# Designing a nanobody against a DUF433 protein

The target is a DUF433 domain-containing protein from Planctomycetia. The binding site spans helices and loops, and it mixes hydrophobic patches with acidic side chains and numerous arginines.

Target sequence: MPTKTETQYHHLEPRPGSNYRQLFLKGRRIRAAVVDEAIHGPDPFTPEEFASEYQVPLEAVREALEYVAQNRPLIEQERDHEAARLRARGLGGPTQG

Starting nanobody: QVQLQESGGGLVQAGGSLRLSCTVSGRGFFTGAVGWFRQAAGKGREFVAAMITSIGSTYHTDSVKGRFTISKDSAKNTMYLQMNSLKPEDTAVYYCAHRLGRSVSDDPDDYDNWGQGTQVTVSS

A model of the two together, with the target as the first chain:
């Protein structure tokens, strides 16, 4: 039974027809998870560096980070689905899934 | 903004070779994957090959496996596509494209930034 959250994201949007249910930066082909990975990964951007490099509002980066934190199960599920898709096509990395 | 520029296209006889280059601006080279796609006249863009640049993992579509090799020169922020044993069906505009993240994709809609393309024509 779905309950709509009262949180509204001004800088994120769904991307119908993509392989992902998570939200994207508005007007771009950048998933919220990818923003999170860029900032928390092994060669991290700061939020300000990301916003400048990709010409998005700093608030868009902040919304993506909040969205990922509040939707972790979906984010992980889609990461696993992506890995399985690549493996099924013979394009996979090391994950055996 | 991440910018990409292709070079190295041209006309070559069947059985010949070409090397395409893709130069990627700034941190973009190290922060995701660079892919090569091609578009023959009247067709959509088709995945050719890609690399996750930070770890060097490479991926090729079956029709070019063994003939095309993707490589990089990190000092020049440049990705290469070495195309050997070219066939007339390899004729297309070749594009390089960039996506953030630590995975490649064969779907052109997953790539946010694209070069302008370079024409490869293989005569019989």
């Amino acid at each position: 039974m779905p309950t709509k959250t009262e949180t509204q994201y001004h800088h994120l949007e769904p991307r119908p027809g993509s392989n992902y249910r998570q939200l994207f930066l508005k007007g771009r082909r950048i998933r919220a998870a990818v923003v999170d990975e860029a900032i928390h990964g092994p060669d991290p951007f700061t939020p300000e560096e990301f916003a400048s490099e990709y010409q998005v509002p700093l608030e868009a980066v902040r919304e993506a980070l909040e969205y990922v934190a509040q939707n972790r199960p979906l984010i992980e599920q889609e990461r696993d689905h992506e890995a399985a898709r690549l493996r099924a096509r013979g394009l996979g990395g090391p994950t055996q899934g | 903004q991440v910018q990409l520029q292709e070079s190295g296209g041209g006309l070559v006889q069947a059985g010949g070779s070409l090397r395409l280059s893709c130069t990627v601006s700034g941190r973009g080279f190290f922060t995701g994957a660079v892919g090569w796609f091609r578009q023959a006249a009247g067709k959509g863009r088709e995945f050719v090959a890609a690399m996750i640049t930070s770890i060097g993992s490479t991926y090729h579509t079956d029709s070019v496996k063994g003939r095309f090799t993707i490589s990089k020169d990190s000092a020049k922020n440049t990705m290469y596509l070495q195309m050997n044993s070219l066939k007339p069906e390899d004729t297309a505009v070749y594009y390089c494209a960039h996506r953030l993240g630590r995975s490649v994709s064969d779907d052109p809609d997953d790539y946010d930034n694209w070069g302008q393309g370079t024409q490869v024509t293989v005569s019989s």

All structures and binding outcomes here are computed estimates, with no experimental test behind them. Residues are numbered sequentially along each chain, not by an antibody scheme. Every mutation is in the binder, and each candidate is built from and compared with the reference, the best design so far.

## 1. Gly28→Lys and Tyr59→Phe

Q: Do Gly28→Lys in CDR1 and Tyr59→Phe in CDR2 make the binder stickier?

A: No, it is predicted to be about equally sticky, so neither is kept. Gly28 grazes target Glu53 and Tyr54, whereas lysine reaches target Phe45. Phenylalanine preserves the tyrosine's packing against target Leu91 and Gly92, suggesting that the ring suffices for this contact.

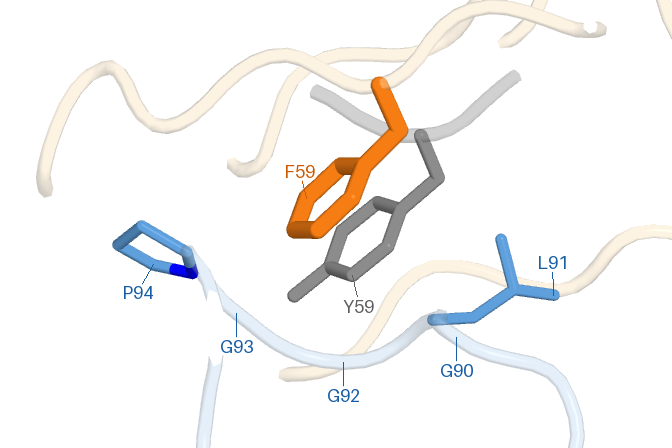
Tyr59→Phe near target Leu91 and Gly92, with the old side chain gray, the new one orange and target residues blue. These views use one predicted model apiece and draw its polar contacts as dashes; only those that persist from model to model count as bonds in the text.

## 2. Tyr111→Arg

Q: Is Tyr111→Arg in CDR3 tolerated without loss of affinity?

A: No, predicted affinity falls, and the reference stands. The tyrosine only brushes target Arg29, and the arginine cannot be placed reliably. Charge repulsion is conceivable, but the contacts do not establish a cause.

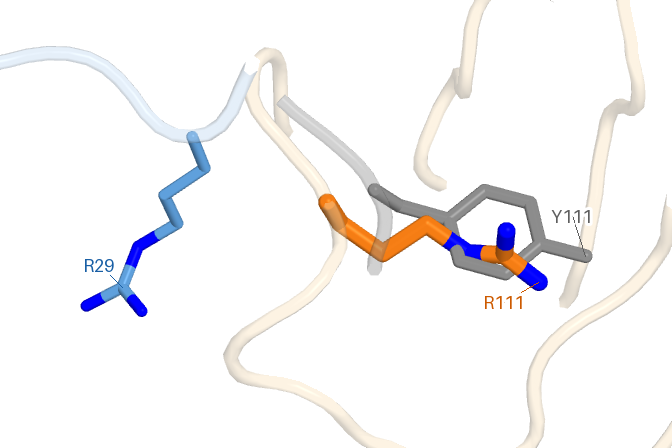
Tyr111→Arg beside target Arg29.

## 3. Gly28→Lys and Asp109→Glu

Q: How does Gly28→Lys with Asp109→Glu in CDR3 stack up against the reference?

A: It is ahead on predicted binding and becomes the reference. Lys28 again lies against target Phe45. Asp109 forms a salt bridge with target Arg29, while glutamate, longer by a methylene group, also reaches target Arg15. That reach may help, although neither mutation is tested alone.

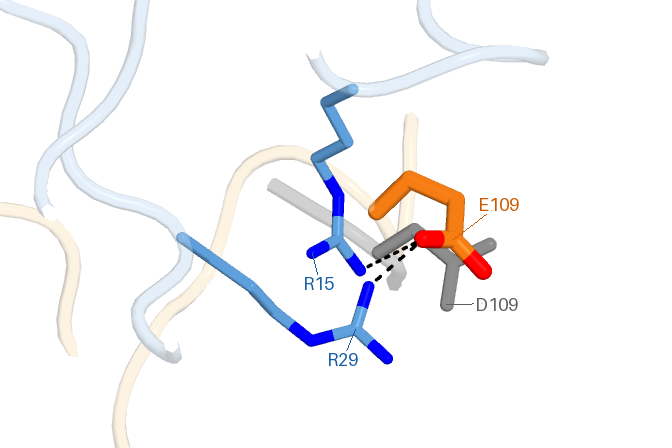
Asp109→Glu with target Arg15 and Arg29.

## 4. Tyr59→Leu

Q: Should Tyr59→Leu be considered a gain-of-binding mutation?

A: No, it loses modelled binding and is dropped. Tyrosine rests on target Leu91, whereas leucine finds no lasting contact. The binder also shifts, and its Thr31 leaves target Phe45. Hydrophobic character alone apparently cannot replace the ring's shape and reach.

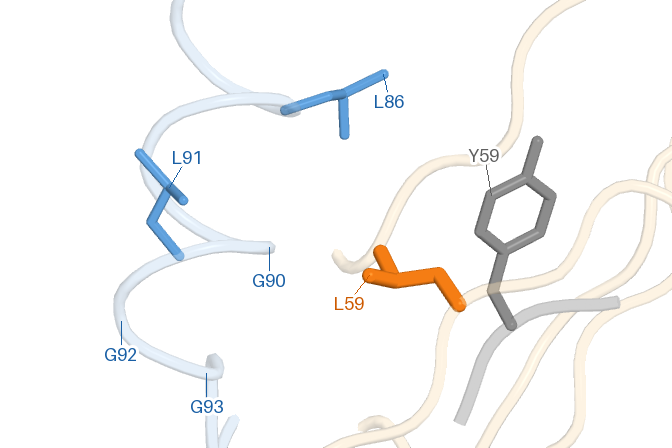
Tyr59→Leu near target Leu86, Leu91 and Gly92.

## 5. Tyr111→Arg

Q: Does Tyr111→Arg make the binder stickier now that it carries Lys28 and Glu109?

A: No, computed binding is about the same, and tyrosine stays. Either residue only skims target Arg29, but the binder repositions. Its Leu100, Val104 and Ser105 gain contacts with target Phe45, Leu86 and Tyr20, respectively, while its Thr31, Phe47 and Arg99 lose contacts. These changes may cancel. Compared with candidate 2, the same mutation fares differently on a different background.

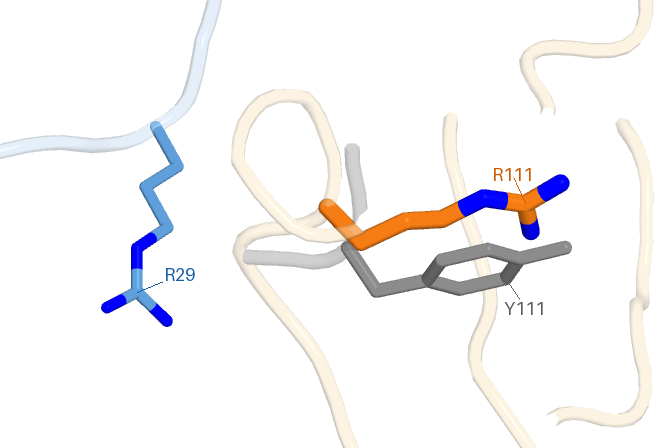
Tyr111→Arg next to target Arg29.

## 6. Arg27→Leu and Asp106→Gly

Q: Are Arg27→Leu in CDR1 and Asp106→Gly in CDR3 tolerated without loss of affinity?

A: No, affinity is predicted to drop, and both are discarded. Arg27 pairs with target Glu49, while Asp106 pairs with target Arg89 and lies against target Leu91. Neither replacement has a dependable modelled position. Removing the salt bridges is a plausible cause, but the cost cannot be divided between the mutations.

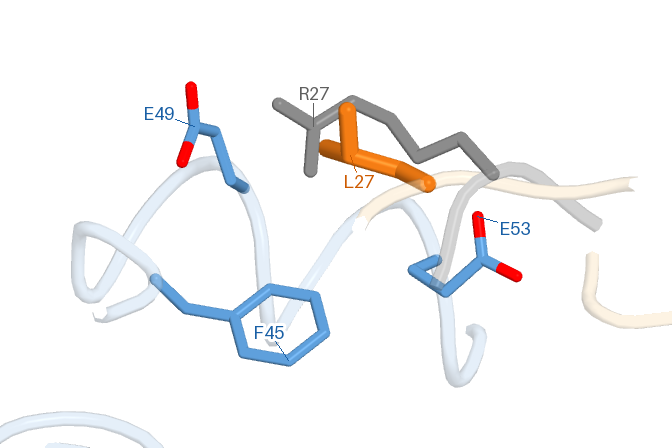
Arg27→Leu with target Phe45, Glu49 and Glu53.

## 7. Tyr59→Asn and Arg102→Tyr

Q: How does Tyr59→Asn with Arg102→Tyr in CDR3 compare with the reference?

A: It falls behind in predicted binding and is set aside. Asn59 keeps the contact with target Leu91 and adds a hydrogen bond to its backbone. Tyr102 retains the arginine's contact with target Pro42, adding packing and a backbone hydrogen bond with target Glu37. These added contacts do not explain the loss.

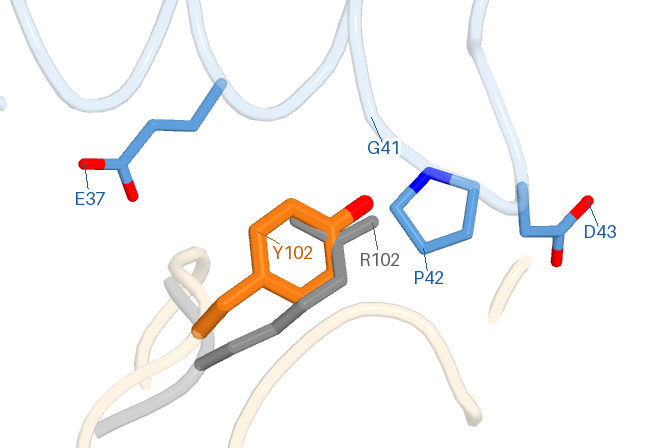
Arg102→Tyr near target Glu37 and Pro42.

## 8. Gly26→Arg

Q: Does Gly26→Arg in CDR1 count as a gain-of-binding mutation?

A: No, modelled binding weakens, so glycine stays. Arginine turns a faint contact with target Glu53 into a salt bridge, but binder Asp112 loses its hydrogen bond to the backbone of target Arg29. The new charge pair may not repay that disturbance.

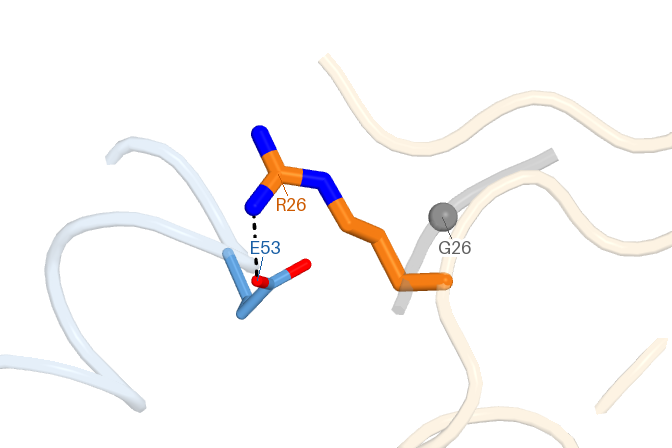
Gly26→Arg beside target Glu53.

## 9. Leu100→Arg

Q: Does Leu100→Arg in CDR3 make the binder stickier?

A: No, it is predicted to be far less sticky, and leucine is retained. Leu100 nestles against target Val34, Phe50 and Tyr54. The arginine's placement is uncertain, but this hydrophobic patch probably offers little compensation for pulling a charged group out of water.

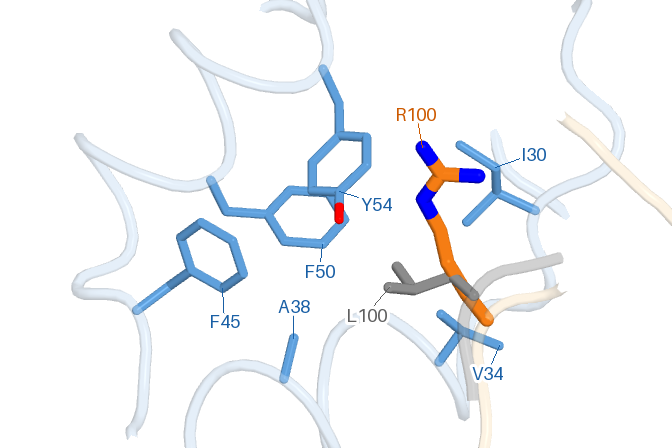
Leu100→Arg among target Val34, Phe45, Phe50 and Tyr54.

## 10. Gly101→Arg

Q: Is Gly101→Arg in CDR3 tolerated without loss of affinity?

A: Yes, and predicted affinity even improves greatly, making this the reference. Glycine scarcely reaches target Val34 and Glu37, whereas arginine forms salt bridges with target Glu37 and Glu82. These seem to outweigh the like charge of nearby target Arg31.

Elsewhere, binder Ser105 and Glu109 gain contacts with target Leu86 and Ser18, respectively, while binder Thr31, Phe47 and Leu100 lose some packing. Neighbouring binder positions 100 and 101 evidently face very different chemistry.

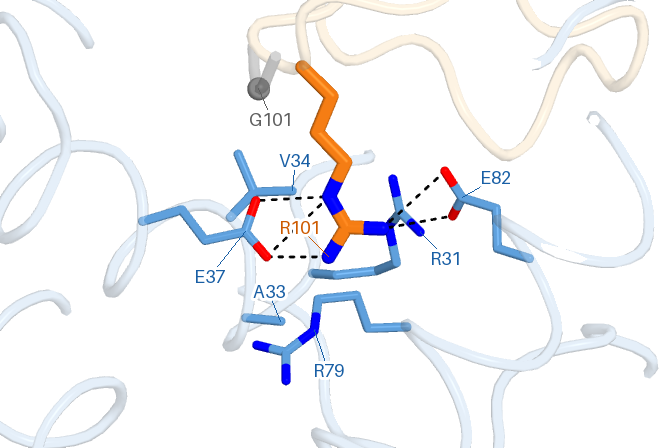
Gly101→Arg with target Arg31, Glu37 and Glu82.

## 11. Asp112→Glu

Q: How does Asp112→Glu in CDR3 stack up against the reference?

A: It comes out ahead on computed binding and is carried forward. In the reference, Asp112 makes only glancing contact with target Arg29, Ile30 and Val34. Glutamate settles against the latter two and forms a salt bridge with target Arg31. The charge is unchanged, so extra length probably supplies the benefit.

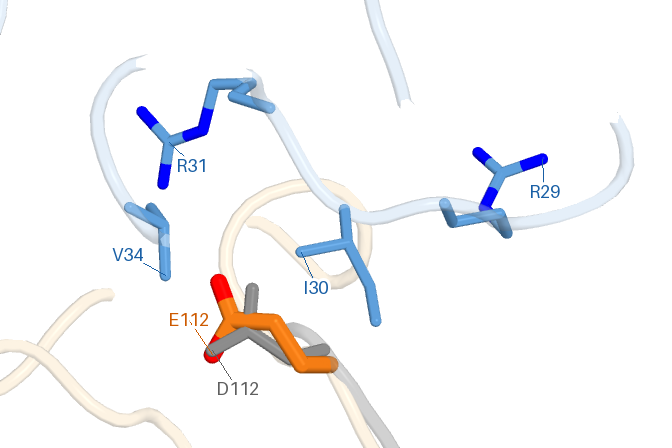
Asp112→Glu near target Ile30, Arg31 and Val34.

## 12. Val34→Thr and Ser103→Thr

Q: Should Val34→Thr in CDR1 with Ser103→Thr in CDR3 be considered a gain-of-binding variant?

A: No, the predicted effect is neutral, and the reference is unchanged. Binder position 34 has no persistent target contact with either side chain. Ser103 rests against target Gly92, while threonine only grazes target Glu82, Leu86 and Gly93, an exchange that appears to matter little.

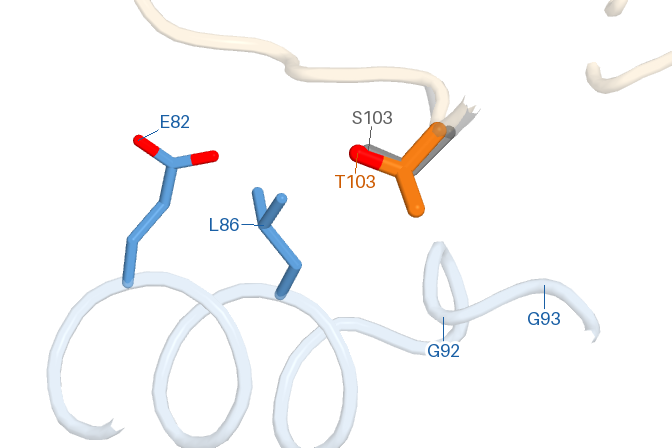
Ser103→Thr with target Glu82, Leu86, Gly92 and Gly93.

## 13. Arg27→Phe and Arg101→Lys

Q: Do Arg27→Phe and Arg101→Lys make the binder stickier?

A: No, it is expected to be less sticky, so both arginines stay. Phe27 gives up the salt bridge with target Glu49. Lys101 still pairs with target Glu82 but no longer with target Glu37, perhaps because its amine spans less than arginine's broad guanidinium group. Binder Glu112 also loses its bridge to target Arg31, although binder Gln1 and Thr31 gain hydrogen bonds. Either mutation could be responsible.

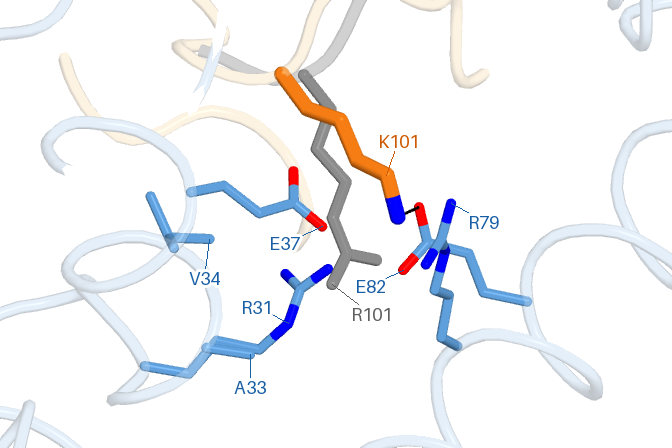
Arg101→Lys with target Arg31, Glu37 and Glu82.

## 14. Ser105→Leu and Asp107→Gly

Q: Can CDR3 tolerate Ser105→Leu and Asp107→Gly without loss of affinity?

A: No, computed affinity falls sharply, and neither is kept. Leucine extends the serine's packing on target Leu86 to target Glu82, but glycine removes the hydrogen bond to target Asn19. Binder Asp106 loses its bridge to target Arg85, and binder Glu109 loses contacts with target Ser18 and Tyr20. Despite some new contacts elsewhere, the pair seems to unsettle this acidic stretch of the loop.

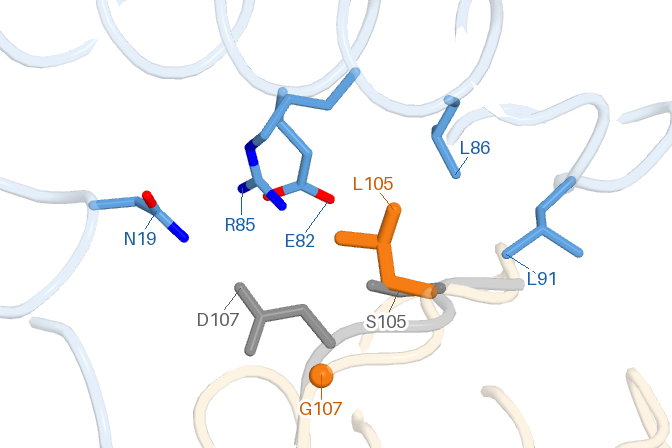
Ser105→Leu and Asp107→Gly near target Asn19, Glu82, Arg85 and Leu86.

## 15. Lys28→Ala and Val34→Thr

Q: How does Lys28→Ala with Val34→Thr measure up to the reference?

A: It moves ahead in predicted binding, and both mutations are adopted. Lys28 lies against target Asp43 and Phe45 and hydrogen-bonds to the target backbone at Asp43 and Pro44. Alanine merely brushes target Tyr54, and binder position 34 still makes no stable contact.

Meanwhile, binder Arg27 gains a hydrogen bond to the backbone of target Asp43, and binder Leu100 reaches target Phe45. Removing lysine may give them room, though an indirect contribution from threonine remains possible.

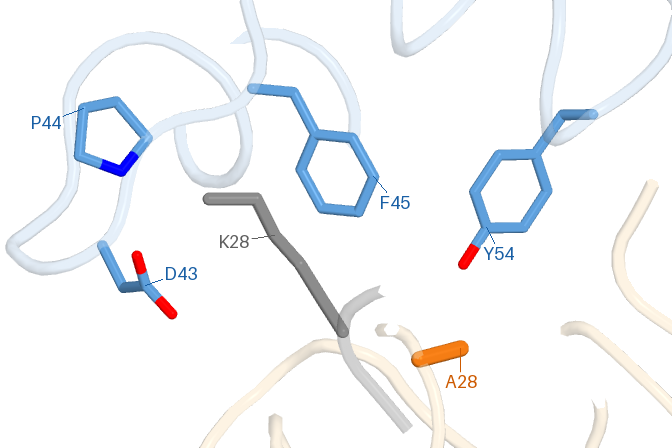
Lys28→Ala with target Asp43, Pro44, Phe45 and Tyr54.

## 16. Arg99→Asn

Q: Is Arg99→Asn in CDR3 a gain-of-binding mutation?

A: No, it brings a large predicted loss and is rejected. Arg99 forms a salt bridge with target Glu82 despite lying near target Arg31. The shorter, neutral asparagine has no regular partner. Packing also rearranges, with binder Leu100 leaving target Phe45 and binder Arg101 no longer pressing against target Glu82. Arg99 may therefore both pair a charge and position its neighbours.

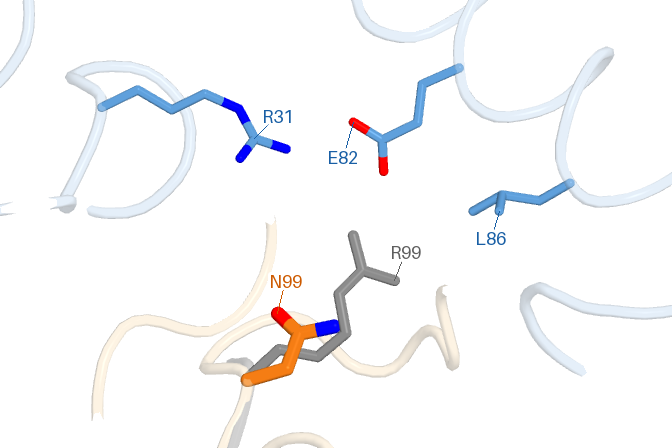
Arg99→Asn near target Arg31, Glu82 and Leu86.

## 17. Arg27→Ser and Asp110→Glu

Q: Do Arg27→Ser in CDR1 and Asp110→Glu in CDR3 make the binder stickier?

A: No, it is modelled as far less sticky, and the reference holds. Ser27 offers a hydrogen bond to target Glu53 in place of salt bridges with target Asp43 and Glu49 and packing against target Phe45. Glu110 keeps the hydrogen bond to target Tyr20, but loses the bridge to target Arg85 and presses against like-charged target Glu82. Both changes look unfavorable, and their shares are unknown.

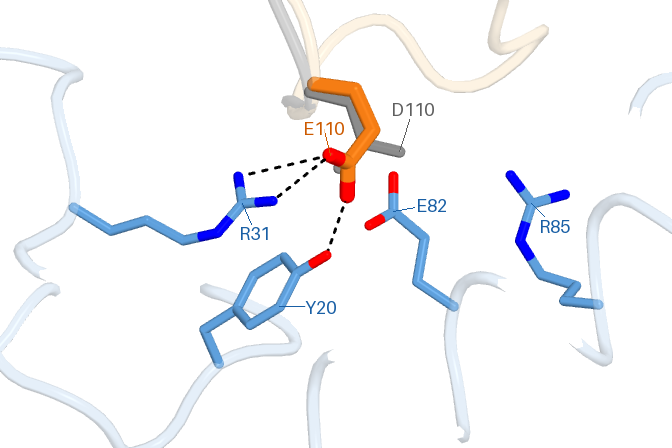
Asp110→Glu with target Tyr20, Glu82 and Arg85.

## 18. Arg101→Gln and Asp107→Glu

Q: Are Arg101→Gln and Asp107→Glu tolerated without loss of affinity?

A: No, predicted affinity is lower, and neither is adopted. Glutamine removes the like-charge encounter with target Arg31 and Arg79 and hydrogen-bonds to target Arg31 and Glu37, but it forfeits the salt bridges with target Glu37 and Glu82. Glu107 loses the aspartate's hydrogen bond to target Asn19. Either loss could account for the result.

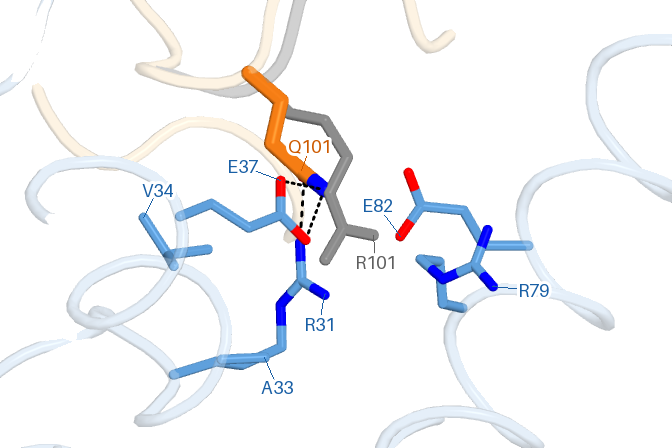
Arg101→Gln among target Arg31, Glu37, Arg79 and Glu82.

## 19. Glu112→Ile

Q: How does Glu112→Ile stack up against the reference?

A: It is far behind on computed binding, so glutamate stays. Glu112 here lies against target Ile30 and Val34, whereas isoleucine meets target Ile30 and Tyr54. Binder Arg27, Leu100 and Arg101 lose packing with target Glu49, Phe45 and Glu82, respectively, although other contacts appear. The branched, uncharged side chain may alter how the wider interface fits together.

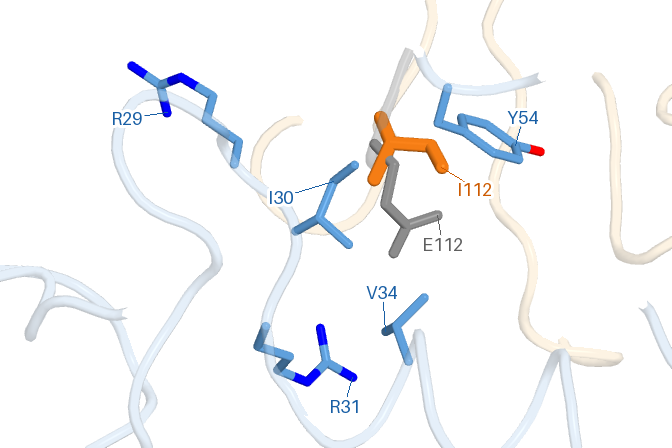
Glu112→Ile near target Ile30, Arg31, Val34 and Tyr54.

## The resulting design

Candidate 15 is the overall best, with predicted binding far better than the start and a confidently modelled interface. Relative to the starting nanobody, it carries Gly28→Ala, Val34→Thr, Gly101→Arg, Asp109→Glu and Asp112→Glu.

Final sequence: QVQLQESGGGLVQAGGSLRLSCTVSGRAFFTGATGWFRQAAGKGREFVAAMITSIGSTYHTDSVKGRFTISKDSAKNTMYLQMNSLKPEDTAVYYCAHRLRRSVSDDPEDYENWGQGTQVTVSS

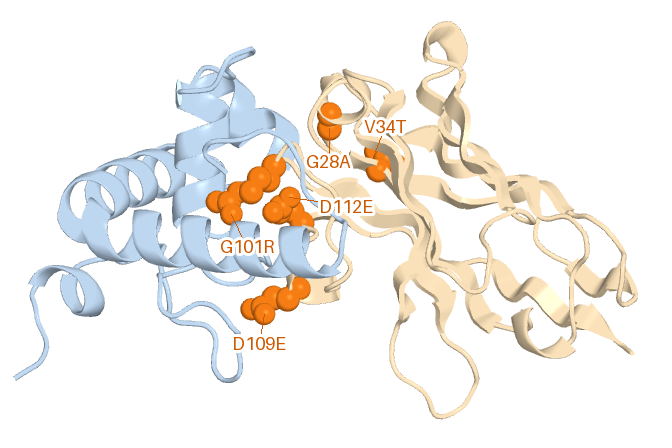
The final complex, with the target pale blue, the binder pale orange and side chains that differ from the start as orange spheres.

## What this target wants from a binder

The predictions favor an interface carried mainly by CDR3. Binder Leu100 fits the hydrophobic patch of target Val34, Phe45, Phe50 and Tyr54. It is flanked by long, positive side chains: Arg99 reaches target Glu82, and Arg101 spans target Glu37 and Glu82.

Further along the loop, they favor acidic residues of particular lengths. Binder Asp106 and Asp110 pair with target Arg85, Asp106 also meets target Arg89, and Asp107 hydrogen-bonds to target Asn19. Binder Glu109 ends up against target Ser18, Asn19 and Tyr20. The evidence for these four positions comes from paired mutations. At binder position 112, single mutations favor glutamate over both aspartate and isoleucine. It rests on target Ile30 and Val34, and its earlier salt bridge is absent from the final model.

Outside CDR3, the favored binder has Arg27 facing target Asp43 and Glu49, an aromatic ring at position 59 against target Leu91, and a small Ala28 together with Thr34.

The predictions argue against putting a charge at binder position 100, replacing the arginines at 27, 99 and 101, or exchanging the acidic loop residues for glycine. They also favor judging any new salt bridge or hydrogen bond by what happens to the rest of the interface.